Student: One leucine, on a helix of the target, sits amid alanines and polar residues at this site. How does a binder fit around it? The target is a peptidase M10 serralysin C-terminal domain-containing protein from Nostocales, possibly just one domain of it, and the binder is an 89-residue minibinder.

The target sequence is: MNSNDTLHGGAGNDILNGGIGKDTLTGGLGTDRFDYRNLADSPLNNFDVITDFNANTDNDLFVVSTARSVFYNAGTVATLNTSLIAAKLTNTTTNTNFAANSAAQFSFGSRTFVAINDATAGFSATTDAIIEVTGLTGTLGLNNFTTT

The starting binder is: DISENVYNNLFTFFKYLFRSLRKLAKLLRELKEGKKGEDYERKEQEAKETIRAMKEIIELIKEFVKKHNVSERDVLRVMREAFEKVKRE

This is the structural model for those sequences.
């Protein structure tokens, strides 16, 4: 059975891992690491929410198993539907589909999401991570992904 | 001829459009065969969302074709090839 957790890091540089289940993560002040080395911990149908990701001032980080080679903003989807998300994650400027080990941001209305791909090109609703980061401050980039 | 990147993007858009169509066909068949109830309402909502997603994918295709000046002949070729790919799935 999935355990839906609420985690608070507080002050300082924290490492948060909600594991399986729909989790609500709040890093607090400082550089915080949100551990998604197991991408299936946050799938589309049961995704985590990070309430206070701060991309620039705190330089918060997604911890991933493999370095991201590409990060981009995929724009807006009208519904959280697997095929629409997959089509939208096709980066028409720099690559042909959601490339292996890439990550992207997209929006659904006022809600903001990050998608993190595994080693197989193309979006998978069960093996790729989807994380809601509504309320994100700053601008996400490759510098917000680390392997450590 | 169209570039490899233009081909791959267009193929990908058609691929996801056809996967959505297959999902919609399955949902509509299940709704025809199923009894009214909460499961019926959930599937009906899912079908509506699938239709909305398909409409948006169609708009992506139209905008992409216009942006890259893809000929009608090339659009139809890529569409057919994506359909055959999804059919074999």
């Amino acid at each position: 059975m999935n355990s839906n957790d609420t985690l608070h890091g507080g002050a300082g540089n924290d490492i948060l891992n909600g594991g399986i289940g729909k989790d609500t993560l709040t890093g607090g002040l400082g550089t915080d690491r949100f551990d998604y080395r197991n991408l299936a911990d946050s799938p589309l149908n049961n995704f985590d929410v990070i309430t206070d990701f701060n991309a620039n001032t705190d330089n918060d980080l997604f911890v991933v198993s493999t370095a991201r080679s590409v990060f981009y903003n995929a724009g807006t989807v009208a519904t959280l539907n697997t095929s629409l998300i997959a089509a939208k994650l096709t980066n028409t400027t720099t690559n042909t589909n959601f490339a292996a080990n890439s990550a992207a941001q997209f929006s659904f209305g006022s809600r903001t999401f990050v998608a993190i791909n595994d080693a197989t090109a193309g979006f998978s609703a069960t093996t790729d991570a989807i994380i809601e980061v509504t309320g994100l401050t700053g601008t996400l980039g490759l510098n917000n992904f680390t392997t450590t | 001829d169209i570039s490899e990147n233009v081909y791959n993007n267009l193929f990908t858009f058609f691929k996801y459009l056809f996967r959505s169509l297959r999902k919609l066909a399955k949902l509509l068949r299940e709704l025809k065969e199923g009894k009214k109830g909460e499961d019926y309402e959930r599937k009906e909502q899912e079908a509506k969302e699938t239709i909305r997603a398909m409409k948006e994918i169609i708009e992506l295709i139209k905008e992409f074709v216009k942006k890259h000046n893809v000929s009608e002949r090339d659009v139809l070729r890529v569409m057919r090839e994506a359909f055959e790919k999804v059919k074999r799935e």

Tutor: That leucine is Leu84. The binder's second helix meets it with Ala53, Glu56 and Ile57, while the first helix lays Phe13 and Tyr16 against the target's Ala87. All structures and binding outcomes here are predictions, with no measured affinities behind them. Each variant is compared with the parent, meaning the best design so far.

Student: What does Arg52Leu do in the binder?

Tutor: It is predicted to stabilize the complex. Arg52, on the second helix, rests against the target's Ala78, and leucine keeps that contact while adding Thr79. A compact nonpolar side chain probably suits the methyl groups of this loop better than a long, charged one. This variant becomes the parent.

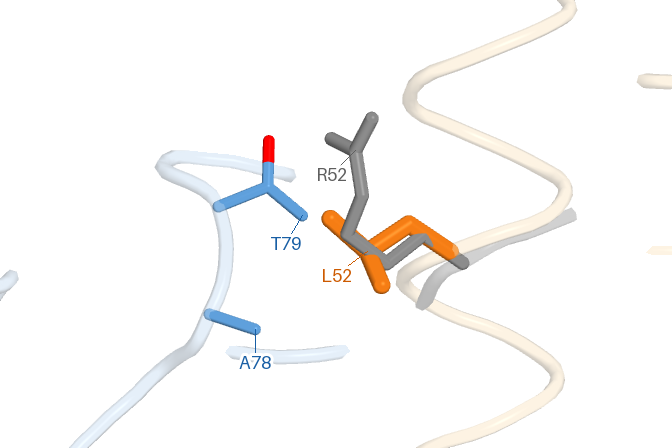
Arg52Leu is shown beside Ala78 and Thr79, with the old side chain gray, the new one orange and the target's residues blue. Each close-up shows one of several predicted models, with close polar atoms joined by dashes; the text goes by what most predictions agree on, which may be fewer bonds.

Student: What about Asn8Lys with Tyr16Phe?

Tutor: Predicted binding is much weaker. On the parent's first helix, Asn8 has no lasting contact with the target, whereas Tyr16 covers the target's Ser83, Ala86 and Ala87. The variant cannot be placed reliably, so its contacts are unknown, and this pair alone cannot tell us which substitution is responsible.

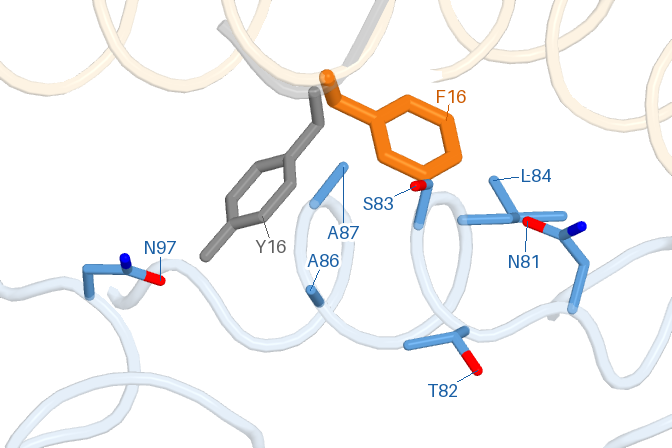
Tyr16Phe is overlaid on the parent's pose, near target residues including Ser83, Ala86 and Ala87.

Student: And Arg42Glu?

Tutor: Predicted binding is essentially unchanged, and the parent stays. Neither side chain engages the target from this second-helix position, which may be why reversing the charge matters so little. Elsewhere, the binder's Asn9 picks up contact with the target's Thr90, without evident benefit.

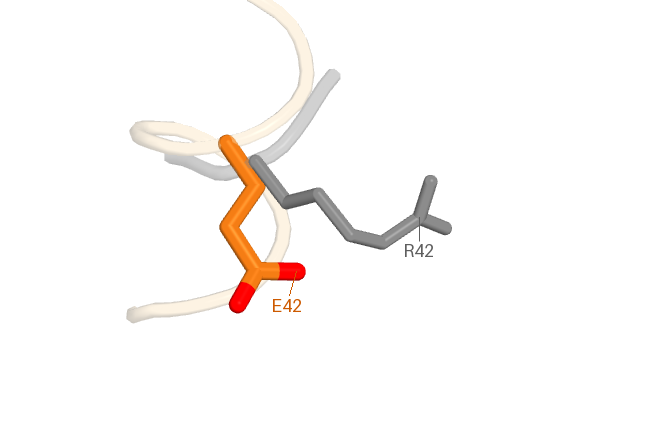
Arg42Glu is shown with no target residue near enough to draw.

Student: How does Asn5Ser fare together with Tyr16Phe?

Tutor: The pair is expected to hurt. Asn5, early in the first helix, lies against the target's Asn95, while the shorter serine only grazes the neighboring Thr96. Phenylalanine keeps the same partners as tyrosine. The lost Asn95 contact could matter, but either substitution might carry the cost.

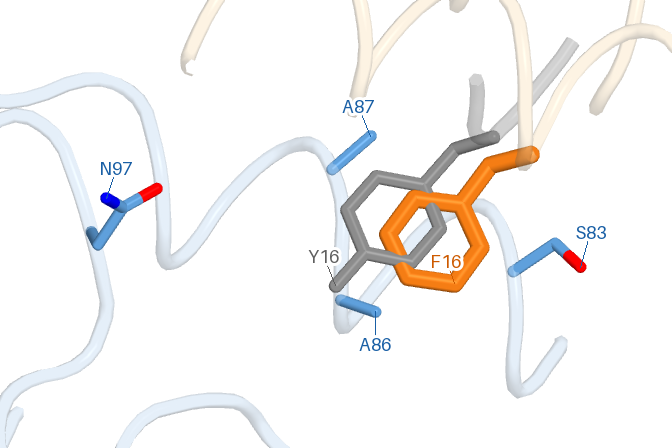
Tyr16Phe, from the paired variant, appears with the target's Ser83, Ala86, Ala87 and Asn97.

Student: What happens with Tyr16Phe alone?

Tutor: It is predicted to bind more weakly, so removing the hydroxyl is enough to incur a cost. The ring still covers the target's Ser83, Ala86 and Ala87, and the contacts do not explain the loss. The larger drop seen earlier suggests that Asn8Lys adds a penalty, at least in that combination.

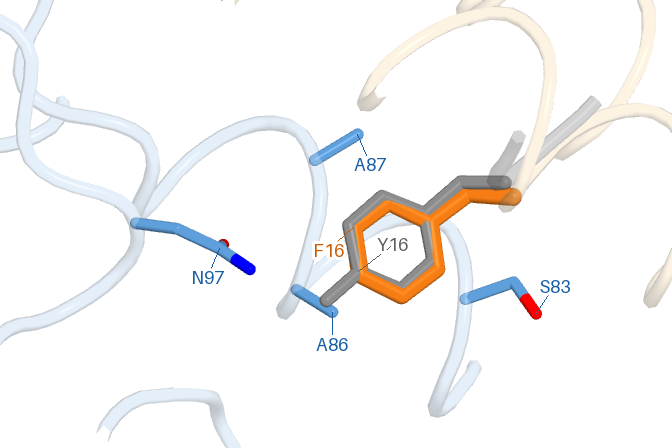
Tyr16Phe alone is shown with the target's Ser83, Ala86, Ala87 and Asn97.

Student: What comes of Arg19Tyr and Leu21Val?

Tutor: Together they are expected to help, and both pass into the new parent. On the first helix, position 19 only brushes the target's Ser83 before and after, and position 21 stays out of the interface. The binder's Asn9 gains contact with the target's Thr90, but that also happens with Arg42Glu, so it is a poor explanation. Neither substitution can be credited separately.

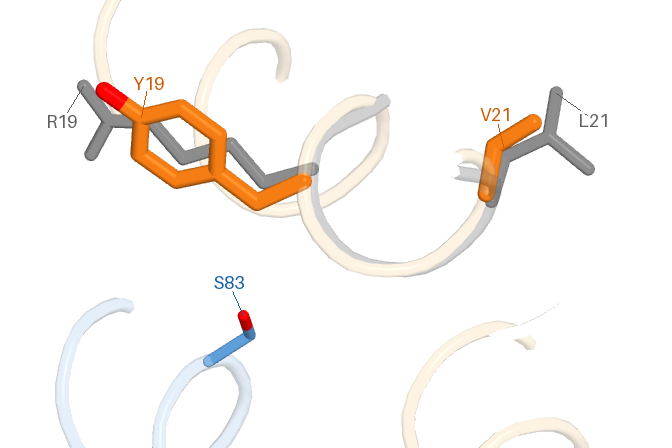
Arg19Tyr and Leu21Val are drawn with the target's Ser83.

Student: How about Ala53Ser?

Tutor: It is predicted to destabilize the complex severely. Ala53 tucks its methyl group against the target's Asn81 and Leu84, and with serine there is no dependable binding arrangement. A likely reason is that this spot has little room, and that a hydroxyl pays a price for leaving water to sit beside a leucine.

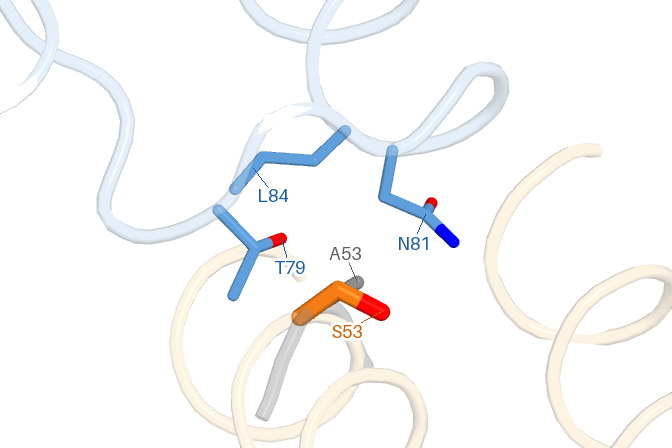
Ala53Ser is shown near the target's Thr79, Asn81 and Leu84.

Student: And Thr12Arg combined with Ala53Leu?

Tutor: This variant is predicted to bind far more weakly. Thr12, on the first helix, only skims the target's Thr90 and Asn97 in the parent, and the variant's position on the target is uncertain. Leucine may be too large for the space by the target's Asn81 and Leu84, although the arginine could also contribute.

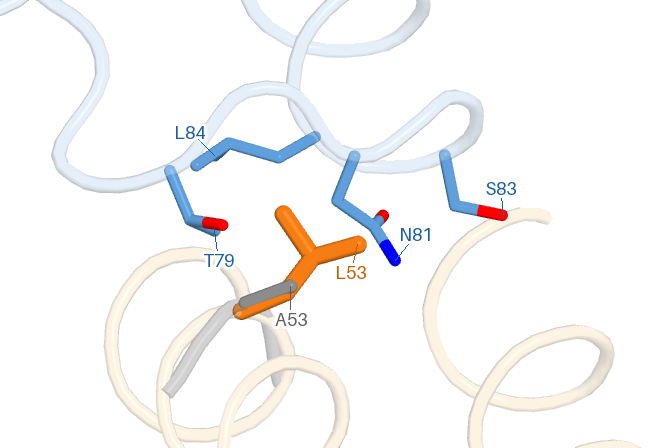
Ala53Leu is superimposed on the parent's pose beside the target's Thr79, Asn81, Ser83 and Leu84.

Student: What does Glu49Leu do?

Tutor: It is expected to hurt a great deal. Glutamate and leucine both make only glancing contact with the target's Thr79 from the second helix, so the contacts leave this unexplained. A residue at the rim is not necessarily free to change.

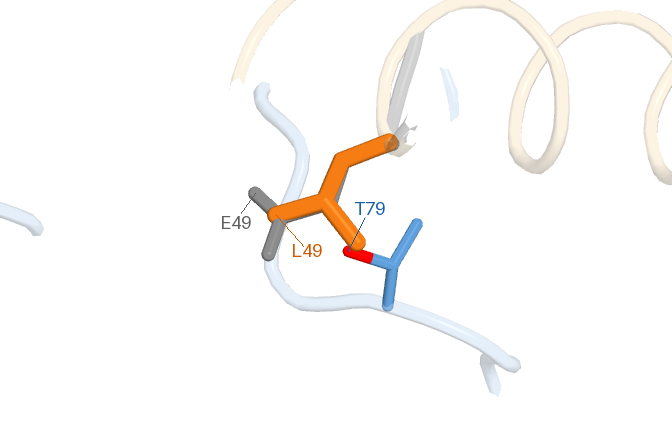
Glu49Leu appears beside the target's Thr79.

Student: And Glu56Lys?

Tutor: Predicted binding is far weaker. In the parent, Glu56 leans on the target's Ala78 and Leu84 and forms a hydrogen bond with the Ala78 backbone. No reliable placement emerges with lysine. Its positive tip cannot accept a hydrogen bond as a carboxylate can, and it may also be repelled by the target's nearby Lys88.

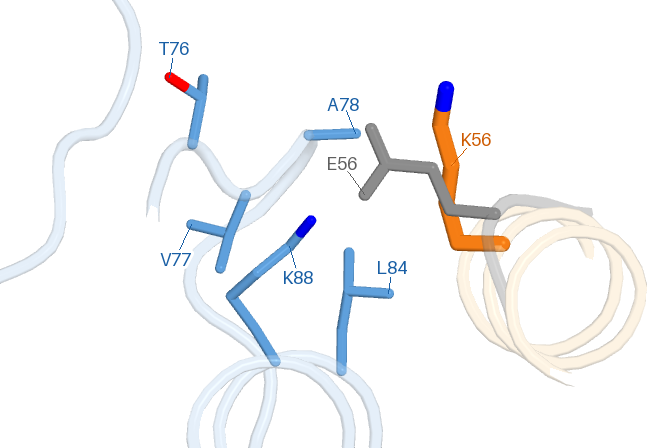
Glu56Lys is shown among the target's Thr76, Val77, Ala78, Leu84 and Lys88.

Student: What about Thr12Ser with Lys23Glu?

Tutor: This variant is predicted to bind more tightly, and it becomes the parent. Both first-helix positions give up faint contacts, position 12 with the target's Thr90 and Asn97, and position 23 with its Asn81. Meanwhile, the backbone of the binder's Tyr16 gains a hydrogen bond to the target's Ser83, and Glu56 loses its bond to the target's Ala78 backbone. The binder may settle a little differently, though the two substitutions' shares cannot be separated.

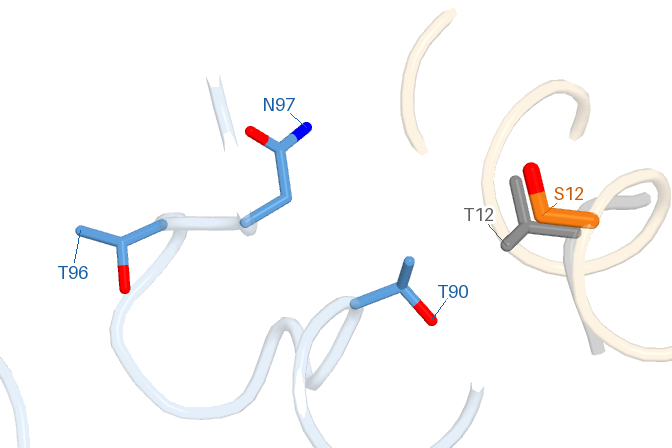
Thr12Ser is drawn with the target's Thr90, Thr96 and Asn97.

Student: How do Asn9Leu and Glu56Ile fare?

Tutor: They leave predicted binding about level, and neither is kept. On the first helix, Asn9 lightly touches the target's Thr90, Thr92 and Asn97, whereas leucine settles against Asn95, Thr96 and Asn97. Ile56 keeps the target's Leu84 but loses Ala78. The binder's Glu49 gains a hydrogen bond to the target's Thr79, while Tyr16 and Leu60 lose their packing against the target's Ser83 and Lys88, respectively. Gains and losses may cancel.

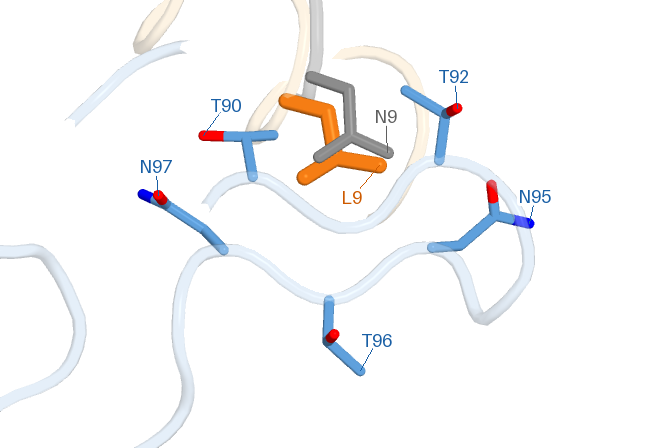
Asn9Leu is shown with the target's Thr90, Thr92, Asn95, Thr96 and Asn97.

Student: And Glu49Lys with Phe64Ile?

Tutor: The combination is predicted to destabilize the complex. Lysine makes fuller contact with the target's Thr79 than glutamate does, but farther along the second helix, isoleucine loses the contact that Phe64 makes with the target's Thr92. The lost aromatic reach, the charge reversal or both could be responsible.

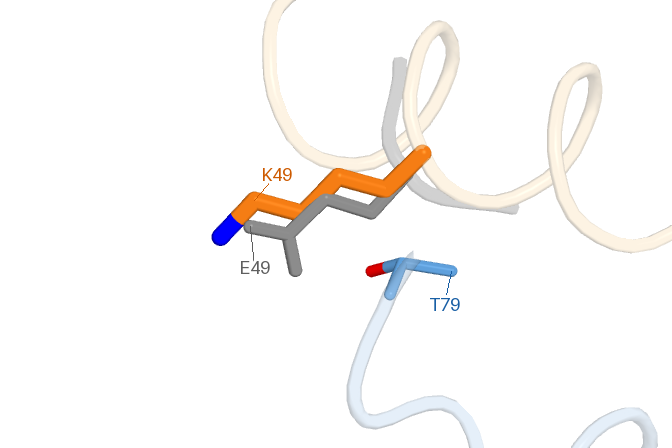
Glu49Lys appears next to the target's Thr79.

Student: What happens when Asn5Ser accompanies Ala53Ser?

Tutor: The variant is predicted to bind much more weakly. Position 5 loses the hydrogen bond that the parent makes to the target's Asn95. Ser53 stays against the target's Asn81 and Leu84 and adds a hydrogen bond to Thr79, and the binder's Glu56 regains its bond to the target's backbone. Those additions do not rescue it. Since Ala53Ser alone is also very costly, serine probably suits this spot poorly even with a bonding partner.

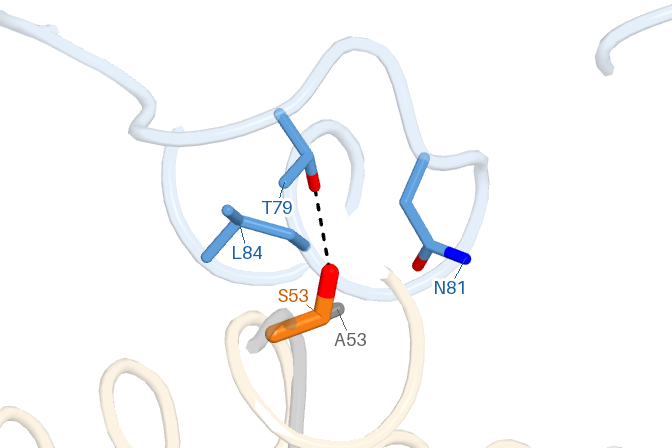
Ala53Ser, from the paired variant, is shown with the target's Thr79, Asn81 and Leu84.

Student: What about Ala53Phe?

Tutor: It is expected to hurt badly. Alanine's fit against the target's Asn81 and Leu84 gives way to a complex with no well-defined arrangement. The ring probably holds the helix away from the target, in keeping with a space too tight for leucine and uncomfortable even for serine.

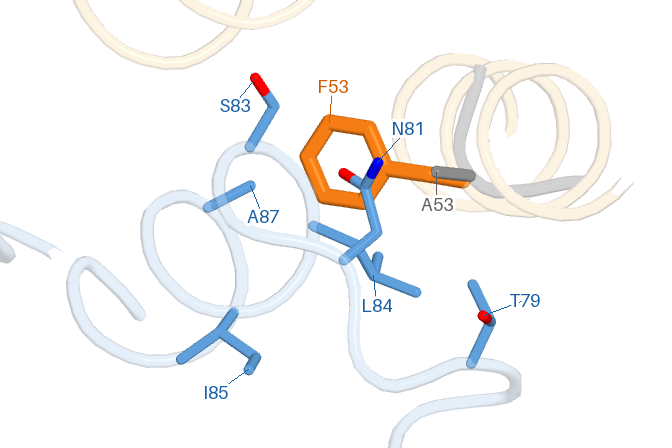
Ala53Phe is laid onto the parent's pose, near target residues including Asn81, Ser83 and Leu84.

Student: And Tyr16His?

Tutor: Predicted binding is weaker. Histidine still lies across the target's Ser83, Ala86 and Ala87, but the hydrogen bond from the binder's backbone to Ser83 disappears. The smaller, more polar ring may cover the alanines less well and shift the helix.

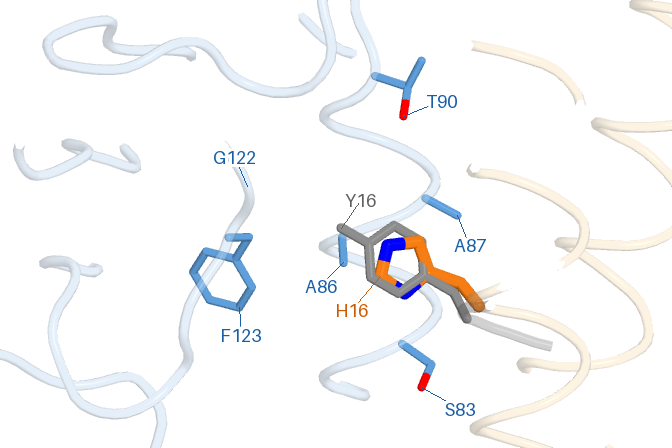
Tyr16His is drawn with the target's Ser83, Ala86, Ala87, Thr90, Gly122 and Phe123.

Student: How does Ile57Phe fare?

Tutor: It is predicted to destabilize the complex greatly. Ile57 fits against the target's Ser83 and Leu84, and the phenylalanine variant finds no convincing position. Both side chains are hydrophobic, so size and shape are the likely problem, with a rigid ring crowding the target's helix.

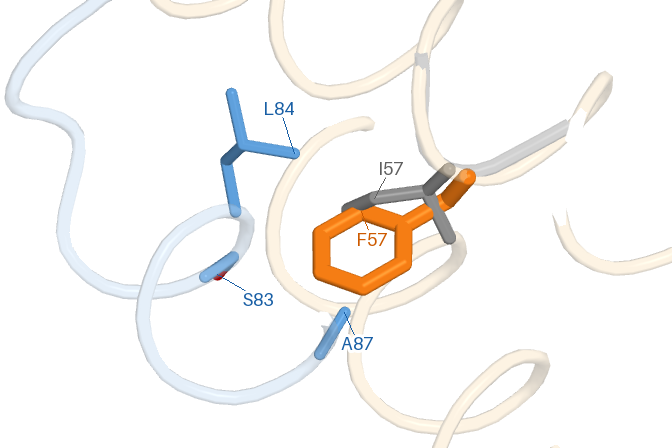
Ile57Phe is overlaid on the parent's pose with the target's Ser83, Leu84 and Ala87.

Student: What about Asn5Glu with Tyr16Ala?

Tutor: Predicted binding is much weaker. In the parent, Asn5 bonds to the target's Asn95 and Tyr16 spans the target's helix, but the variant's placement is too uncertain to assign contacts. Removing the ring plausibly costs more than exchanging it for another, although the glutamate may share the blame.

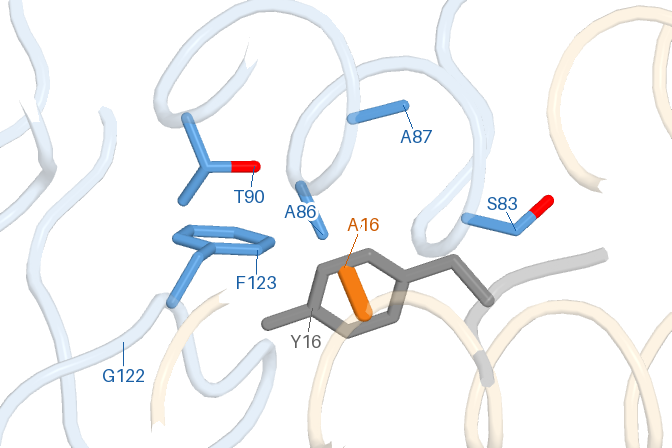
Tyr16Ala appears with the target's Ser83, Ala86, Ala87, Thr90, Gly122 and Phe123.

Student: Which design comes out best overall?

Tutor: It is the one carrying Thr12Ser, Arg19Tyr, Leu21Val, Lys23Glu and Arg52Leu, which is predicted to bind far more tightly than the start and has a confidently modelled interface.

Its sequence is: DISENVYNNLFSFFKYLFYSVRELAKLLRELKEGKKGEDYERKEQEAKETILAMKEIIELIKEFVKKHNVSERDVLRVMREAFEKVKRE

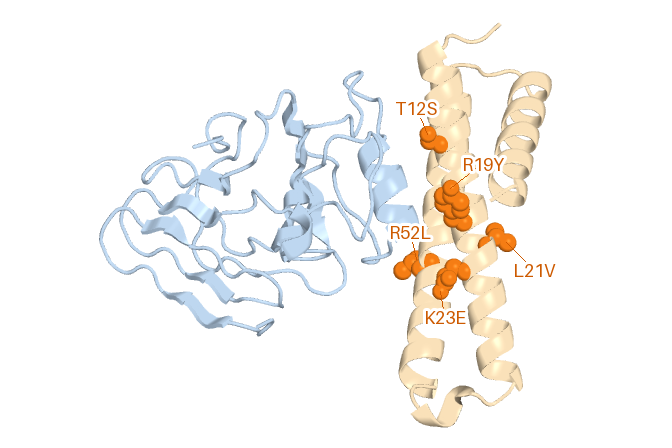
The whole final complex is shown with the target pale blue, the binder pale orange and side chains that differ from the start as orange spheres.

Student: So what does this target want from a binder?

Tutor: The predictions favor two helices fitted closely around the target's Ser83, Leu84 and Ala87. On the binder's second helix, that means tiny Ala53 and branched Ile57 against the target's Leu84, nonpolar Leu52 and the side chain of Glu56 against its Ala78, and Leu60 and Phe64 extending the contact to its Lys88 and Thr92. On the first helix, they favor tyrosine at 16 over phenylalanine or histidine, with Phe13 on the target's Ala87 and Asn5 bonded to its Asn95. The binder's Phe13 and Leu60 are never varied, and Asn5 and Phe64 change only in pairs, so those preferences are less certain.

The predictions argue against added bulk or a hydroxyl at binder position 53, phenylalanine at 57, lysine at 56 and leucine in place of Glu49. Close fit at the center appears to count for more than an extra hydrogen bond.